# Exploring a nanobody interface, swap by swap

The target is a Roadblock/LAMTOR2 domain-containing protein from Archaeoglobales.

Target sequence: MISDVSKILKKILAIDGVIMSALYRIDGEILCAKTNVSSREVLTALYWLENQIKEMLYQISSRDLDEARFKFGKIVIILFPASKTTVIGVMIDEEASKYKIEIDIKTMCRKIGKLVSSF

Starting nanobody, numbered sequentially: QVQLVESGGGSVQAGGSLRLSCAASGSGFSDFIMGWYRQAPGKQRELVAAIDSRSNTIYADFVKGRFTISRDNAKNTVYLQMNSLKPEDTAVYYCKALDIDYDRDPDEYDYWGQGTQVTVSS

Backbone model:
Amino acid sequence: MISDVSKILKKILAIDGVIMSALYRIDGEILCAKTNVSSREVLTALYWLENQIKEMLYQISSRDLDEARFKFGKIVIILFPASKTTVIGVMIDEEASKYKIEIDIKTMCRKIGKLVSSF
Amino acid sequence: QVQLVESGGGSVQAGGSLRLSCAASGSGFSDFIMGWYRQAPGKQRELVAAIDSRSNTIYADFVKGRFTISRDNAKNTVYLQMNSLKPEDTAVYYCKALDIDYDRDPDEYDYWGQGTQVTVSS
């Protein structure tokens, strides 16, 4: 299960402009994450996201939202619900954020949701 | 597989200092993001500080310059220097390793130590 999630996260990371991809449980635990960028911006965003995940999932669930977006300078973080208990976080370069990239990301998020919902 | 062992906890009076150490076993330490978390009774575990493979650091707002995280890759060890300790800092402190290396597909992506108690008396 985690190995299959890792493979999908790596496919998301391979999309041009994607800096980091991660699967979080609703309680804030990181289940899997991938990045090939080491910077203060990535570190800051990773731990900001960790702090926000519980509140964000509550807001997404209670308001029937499909996603949440946050801009940090030239980095955009997008949260996609994957299942009732999991959220996928994707960190994207602002200039690379396009509709086509987001459709591919959402398709992969649905695949992860199916993998984790059976647990 | 990675095991983390914290040490350096103990009791100290307010205003005092402690230095926590976290020794990692296994391979890949130099690539991990290392973090210190703490948990007081009845509270959720919270980030204290984190350091990445390039020694970029972040700190929780409550640290306010009192703590310093550092790493020694030759010793596979991460440290937390805690100065100007307050009773509110009383907690079990946990070391965490996050393995986000692109080329590894381990069964687990984060690892936790067992914790070390820090008690600050007024």
């Amino acid at each position: 299960m985690i190995s299959d999630v890792s493979k999908i996260l790596k496919k998301i990371l391979a999309i041009d402009g994607v800096i980091m991809s991660a699967l979080y449980r609703i309680d804030g635990e990181i289940l899997c994450a991938k990045t090939n960028v080491s910077s203060r911006e990535v570190l800051t965003a990773l731990y900001w996201l960790e702090n926000q995940i519980k509140e964000m999932l509550y807001q997404i669930s209670s308001r029937d939202l499909d996603e949440a977006r946050f801009k940090f300078g030239k980095i955009v973080i997008i949260l996609f619900p994957a299942s009732k208990t999991t959220v996928i976080g994707v960190m994207i370069d602002e200039e690379a954020s396009k509709y086509k990239i987001e459709i591919d990301i959402k398709t992969m998020c649905r695949k992860i949701g199916k993998l984790v919902s059976s647990f | 597989q990675v095991q983390l062992v914290e040490s350096g906890g103990g009791s100290v009076q307010a205003g005092g200092s402690l230095r926590l150490s976290c020794a990692a076993s296994g391979s890949g330490f130099s690539d991990f993001i290392m973090g210190w978390y703490r948990q007081a009774p009845g509270k959720q575990r919270e980030l204290v500080a984190a350091i990445d493979s390039r020694s970029n650091t972040i700190y929780a707002d409550f640290v306010k310059g009192r703590f310093t995280i550092s790493r020694d890759n030759a010793k596979n060890t991460v440290y937390l220097q805690m100065n100007s300790l307050k009773p509110e800092d009383t907690a079990v402190y946990y070391c965490k390793a996050l393995d986000i290396d692109y080329d590894r597909d381990p069964d687990e992506y984060d690892y936790w130590g067992q914790g070390t108690q820090v008690t600050v008396s007024s």

All structures and outcomes here are computed predictions, untested by experiment.

## Trial 1

The nanobody takes arginine in place of Pro106 and glutamate in place of Asp107. Both old residues sit in CDR3, its third binding loop, and graze target Ile2.

The variant is a better predicted binder and becomes the template for further swaps. Neither new residue holds a lasting target contact, so contacts do not explain the gain.

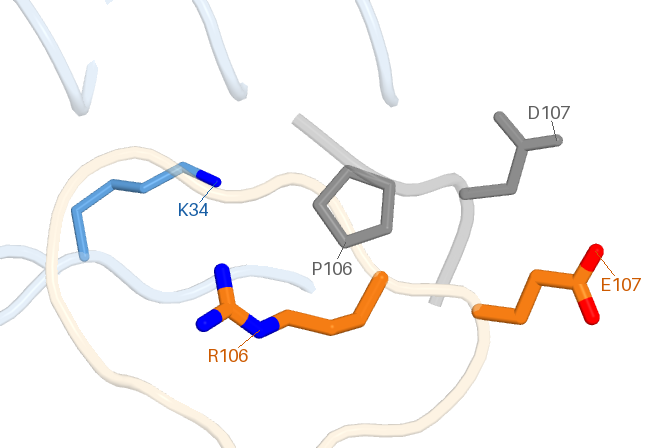
Arginine in place of Pro106 and glutamate in place of Asp107, with old side chains gray, new ones orange and target Lys34 blue. Here and below, any dashes link polar atoms that lie close in one sampled model; a bond that most other predictions lack is treated as absent in the text.

## Trial 2

Arginine goes in place of CDR2's Ala50, which rests against target Tyr47, and phenylalanine in place of CDR3's Tyr109, which meets target Cys32.

This is a far poorer predicted binder, and the template stays. No reliable bound arrangement emerges. Arginine may be too bulky for alanine's space, though either swap could be responsible.

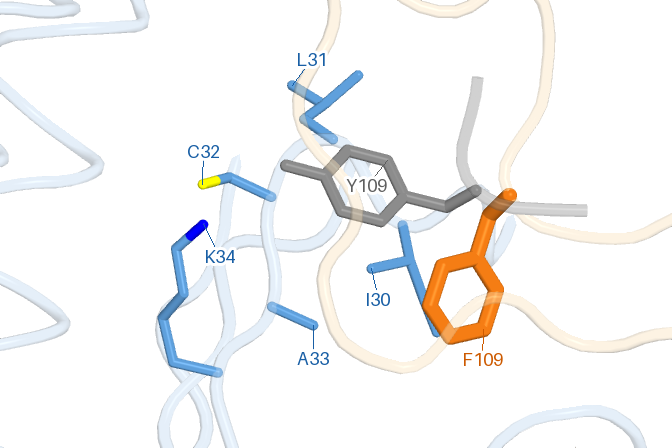
Phenylalanine in place of Tyr109, with target Ile30 through Lys34.

## Trial 3

CDR3 receives methionine in place of Lys96, which forms a salt bridge with target Glu50, and valine in place of Leu98, which leans on target Ile30.

The result, a much poorer predicted binder, is discarded. Its placement on the target is uncertain. Methionine cannot form a salt bridge and valine may fall short of Ile30, but their effects cannot be separated.

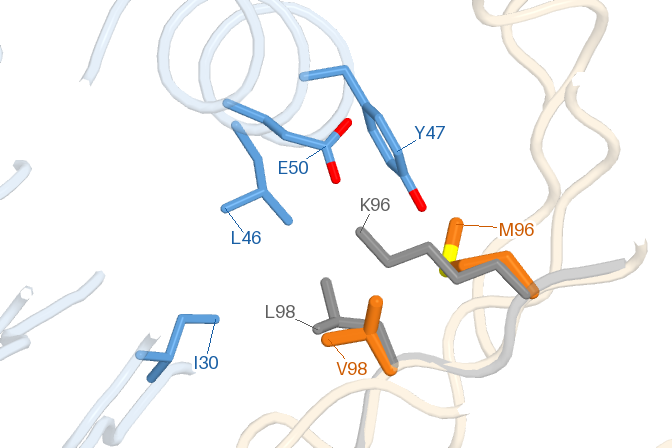
Methionine in place of Lys96 and valine in place of Leu98, overlaid on the template's pose, with target Ile30 and Glu50.

## Trial 4

This trial puts valine in place of Arg54, a CDR2 residue touching target Ser38, and phenylalanine in place of Tyr102 in CDR3. The tyrosine contacts target Leu13 and shares a backbone hydrogen bond with target Thr35.

The pair makes a poorer predicted binder and is dropped. Val54 has no stable contact, while Phe102 lies along target Ile30 through Ala33, bonding backbone to backbone with Ala33. Binder Asp105 loses its salt bridge to target Lys10. The loop seems to settle differently, perhaps less favorably.

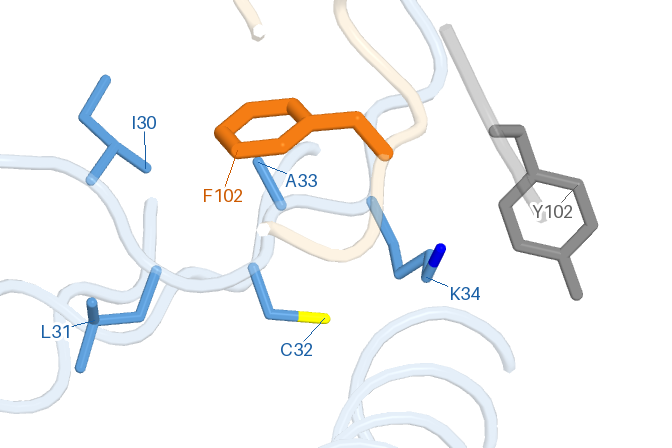
Phenylalanine in place of Tyr102, with the old binder overlaid on the new pose and target Ile30 through Lys34.

## Trial 5

Glutamine goes in place of Glu108 and serine in place of Asp110. Neither of these CDR3 acids touches the target consistently.

A better predicted binder results, and it becomes the template. Gln108 brushes target Ile2, while Ser110 hydrogen-bonds to the target's Ile30 backbone and contacts its Leu31. Binder Trp112 gains a hydrogen bond to target Glu29. These additions, perhaps helped by less negative charge near Glu29, appear to outweigh two losses: binder Ile58's contact with target Thr44 and binder Asp105's salt bridge to target Lys10.

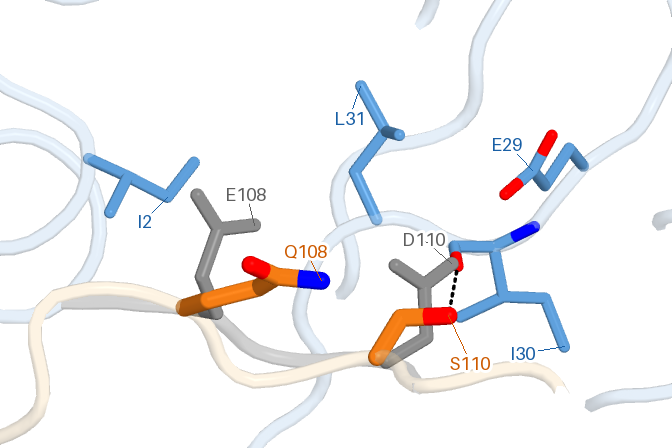
Glutamine in place of Glu108 and serine in place of Asp110, with the old binder overlaid on the new pose and target Ile2, Glu29, Ile30 and Leu31.

## Trial 6

Next come arginine in place of Lys96 and alanine in place of Leu98. In this template, the lysine hydrogen-bonds to the backbone of target Ile30, and the leucine presses against the same residue.

The variant is a far poorer predicted binder and is set aside. Arg96 forms a salt bridge with target Glu50, and binder Ile58 and Arg104 gain contacts. However, Ala98 loses Ile30, and binder Ser110 and Trp112 stop packing against target Leu31 and Glu29. Both trials that shorten Leu98 fare badly, suggesting its hydrophobic reach matters, though both also change Lys96.

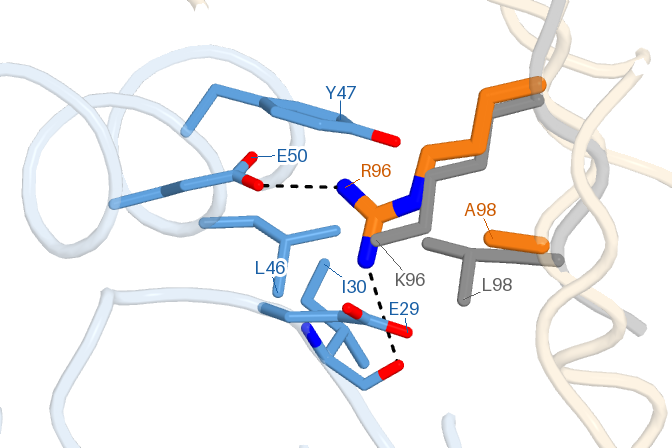
Arginine in place of Lys96 and alanine in place of Leu98, with target Glu29, Ile30 and Glu50.

## Trial 7

CDR2 takes valine in place of Ile58, which touches target Leu43 and Tyr47. CDR3 takes threonine in place of Ile100, which touches target Ala33 and Thr35.

Predicted binding is about the same, so the template stands. Val58 keeps both partners and adds target Thr44, while Thr100 keeps only Ala33. Binder Gln44 gains packing against target Lys54, and binder Ser110 loses target Leu31. These changes may offset each other.

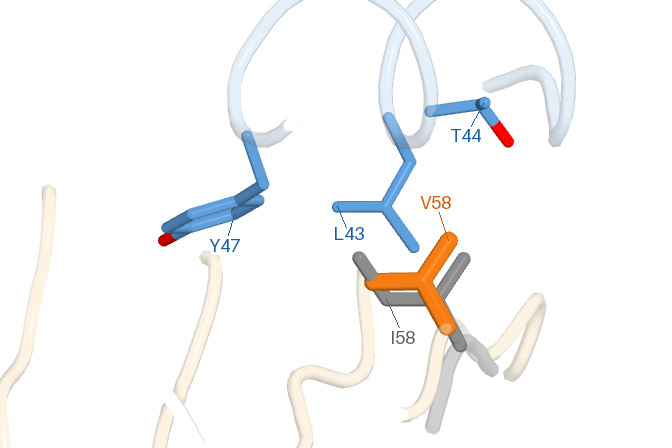
Valine in place of Ile58, with target Leu43, Thr44 and Tyr47.

## Trial 8

Serine goes in place of CDR3's Asp103, which grazes target Lys10, and histidine in place of Tyr109. The tyrosine lies against target Ile2, Ser6 and Cys32 and hydrogen-bonds to Ser6.

This is a poorer predicted binder and is not kept. Ser103 still grazes Lys10. His109 retains the packing but hydrogen-bonds to target Lys34 instead, and binder Ser110 loses target Leu31. The shorter ring may fit less well, though removing an acid near Lys10 could also matter.

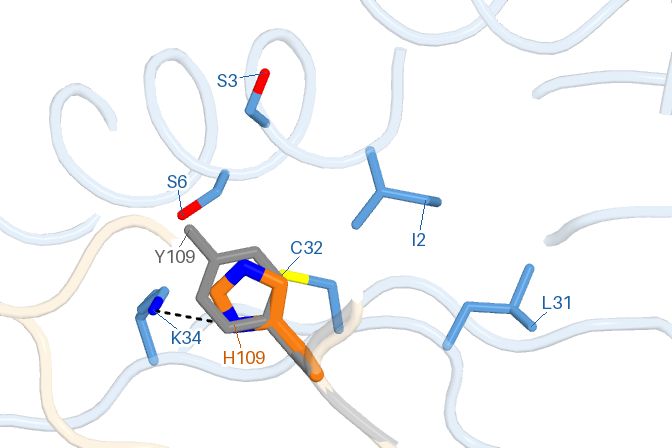
Histidine in place of Tyr109, with target Ile2, Ser6, Cys32 and Lys34.

## Trial 9

The swaps are threonine in place of Ile100, which contacts target Ala33 and Thr35, and proline in place of Tyr102. The tyrosine touches target Lys10 and Leu13, and its backbone hydrogen-bonds to Lys10.

Together they give a better predicted binder, the new template. Thr100 keeps Ala33 and bonds backbone to backbone with Thr35, while Pro102 nestles against target Leu13 and Lys34. Binder Asp103 gains a salt bridge to Lys10, and binder Tyr109 reaches Lys34. Since Thr100 brought no gain alongside Val58, proline's rigid ring may be shaping the loop, alone or with the threonine.

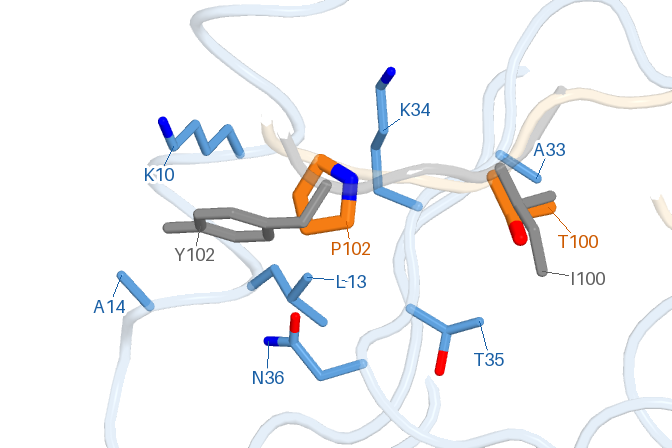
Threonine in place of Ile100 and proline in place of Tyr102, with target Lys10, Leu13 and Ala33 through Thr35.

## Trial 10

CDR2 receives alanine in place of Arg54, which meets target Ser38, and valine in place of Ile58, which meets target Leu43 and Tyr47.

The variant is a comparable predicted binder, leaving the template unchanged. Ala54 only skims Ser38, and Val58 trades Tyr47 for target Thr44. The arginine's long side chain appears to contribute little.

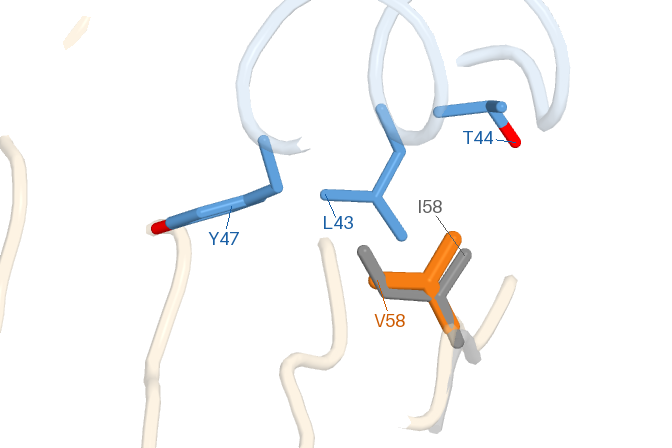
Valine in place of Ile58, with target Leu43, Thr44 and Tyr47.

## Trial 11

Valine again goes in place of Ile58, beside target Leu43 and Tyr47, now with leucine in place of Asp99, a CDR3 residue lightly touching target Ala33 and Lys34.

The combination is a poorer predicted binder and is dropped. Val58 contacts target Leu43 and Thr44, and Leu99 merely brushes Ala33. Because Val58 was tolerated before, leucine is the likelier cause, adding hydrophobic bulk with little to bury it against.

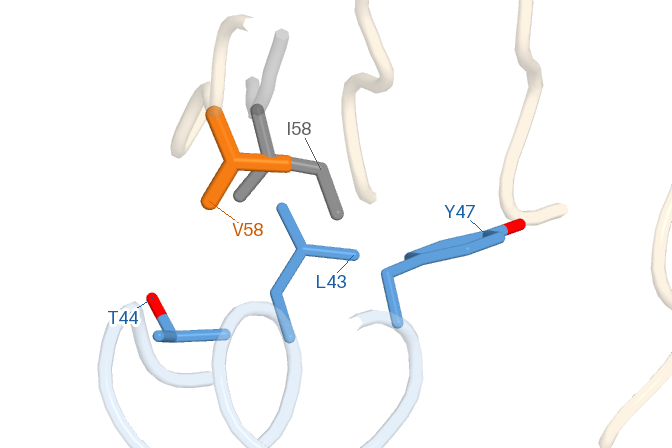
Valine in place of Ile58, with target Leu43, Thr44 and Tyr47.

## Trial 12

CDR3 takes leucine in place of Asp99 and proline in place of Arg104. Both old residues graze target Lys34, and the aspartate also grazes target Ala33.

The template stays, as this is a poorer predicted binder. Leu99 skims Ala33 and Pro104 skims Lys34. Binder Asp103 loses its salt bridge to target Lys10, and binder Tyr109 loses Lys34. A second setback involving Leu99 suggests that aspartate supports the loop, although proline may disturb it too.

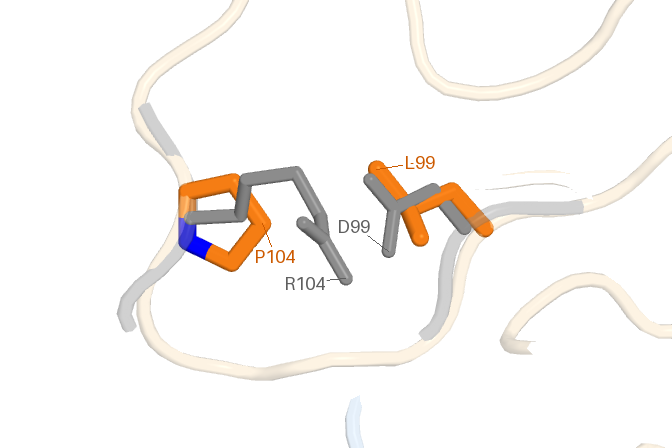
Leucine in place of Asp99 and proline in place of Arg104, with no target residue near enough to draw.

## Trial 13

Valine goes in place of CDR1's Ile33, which rests on target Leu43 and Tyr47, and asparagine in place of CDR3's Asp105, which brushes target Ser3.

Predicted binding hardly changes, and neither swap is kept. Val33 retains only Tyr47, and Asn105 has no persistent partner. The lost contacts seem dispensable, perhaps because other binder residues still cover Leu43.

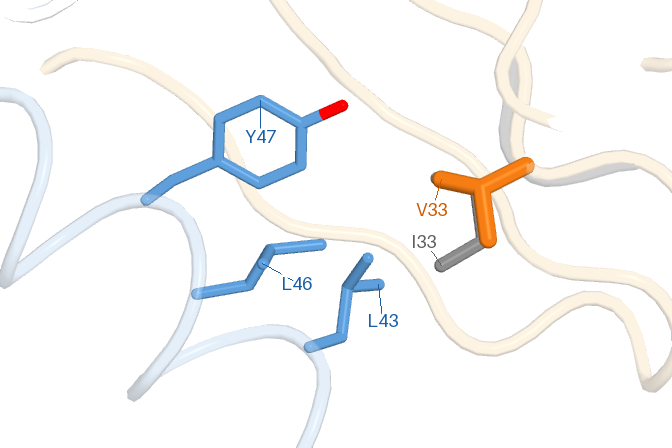
Valine in place of Ile33, with target Leu43, Leu46 and Tyr47.

## Trial 14

This trial puts threonine in place of Lys96 and valine in place of Ser110. Both old residues hydrogen-bond to target Ile30's backbone, and the serine also touches target Leu31.

The result is a similar predicted binder, so the template holds. Thr96 makes no lasting contact, and binder Trp112 lets go of target Glu29. Val110 sits against Ile30 and Leu31, while binder Leu98 and Thr100 add packing against target Ala33 and Thr35, respectively. Extra packing may compensate for the lost hydrogen bonds.

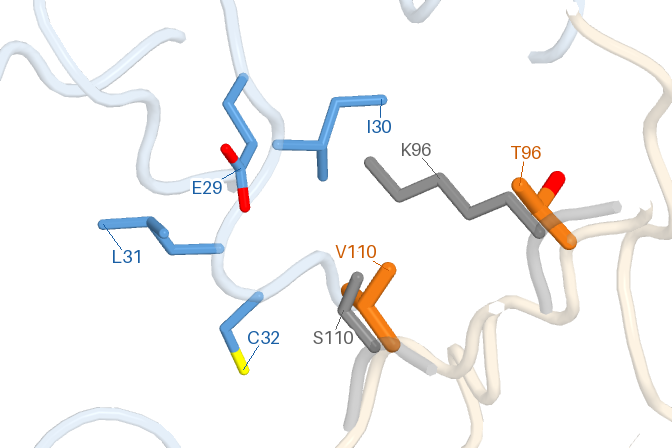
Threonine in place of Lys96 and valine in place of Ser110, with target Glu29 through Cys32.

## Trial 15

The nanobody receives valine in place of Ile58, which contacts target Leu43 and Tyr47, and aspartate in place of Glu107, which grazes target Ile2.

It is about as good a predicted binder as the template, which remains. Val58 keeps both partners and adds target Thr44, and Asp107 still grazes Ile2. Both swaps preserve side-chain chemistry, which probably explains the tolerance.

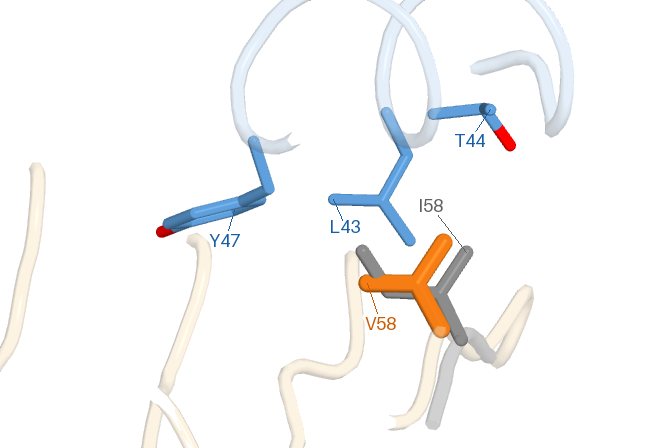
Valine in place of Ile58, with target Leu43, Thr44 and Tyr47.

## What the predictions favor

The best design is the template from trial 9, a far better predicted binder than the start, with a confidently modelled interface. It carries Thr100, Pro102, Arg106, Glu107, Gln108 and Ser110, all in CDR3.

Final sequence: QVQLVESGGGSVQAGGSLRLSCAASGSGFSDFIMGWYRQAPGKQRELVAAIDSRSNTIYADFVKGRFTISRDNAKNTVYLQMNSLKPEDTAVYYCKALDTDPDRDREQYSYWGQGTQVTVSS

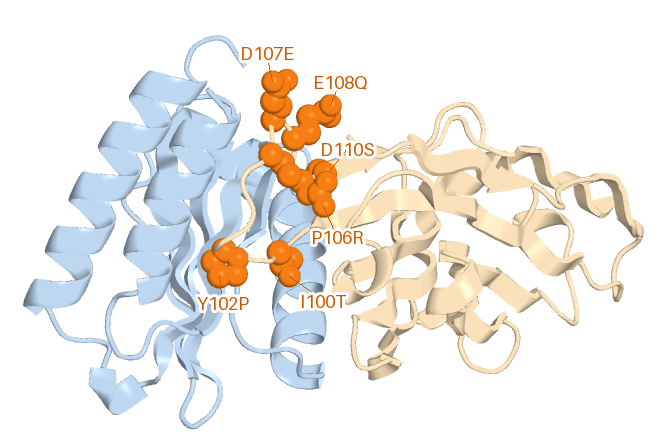
The final complex, with the target pale blue, the binder pale orange and side chains that differ from the start as orange spheres.

Against the target's helical Leu43 and Tyr47, the predictions favor a hydrophobic patch of binder Ile33, Leu47, Ala50 and Ile58, with valine tolerated at 33 or 58. Nearby, binder Tyr37 hydrogen-bonds to target Glu50.

Along target Glu29 through Thr35, they favor packing combined with hydrogen bonds to the backbone. In the binder, that means leucine at 98, threonine at 100 paired with proline at 102, tyrosine at 109 and a small uncharged residue at 110. Binder Asp103 supplies an acid for target Lys10, and binder Trp112 meets target Glu29.

They disfavor designs that shorten binder Leu98 or carry arginine at 50, leucine at 99, phenylalanine at 102 or a replacement for Tyr109. Each of those swaps came with a partner, so these cautions remain inferences.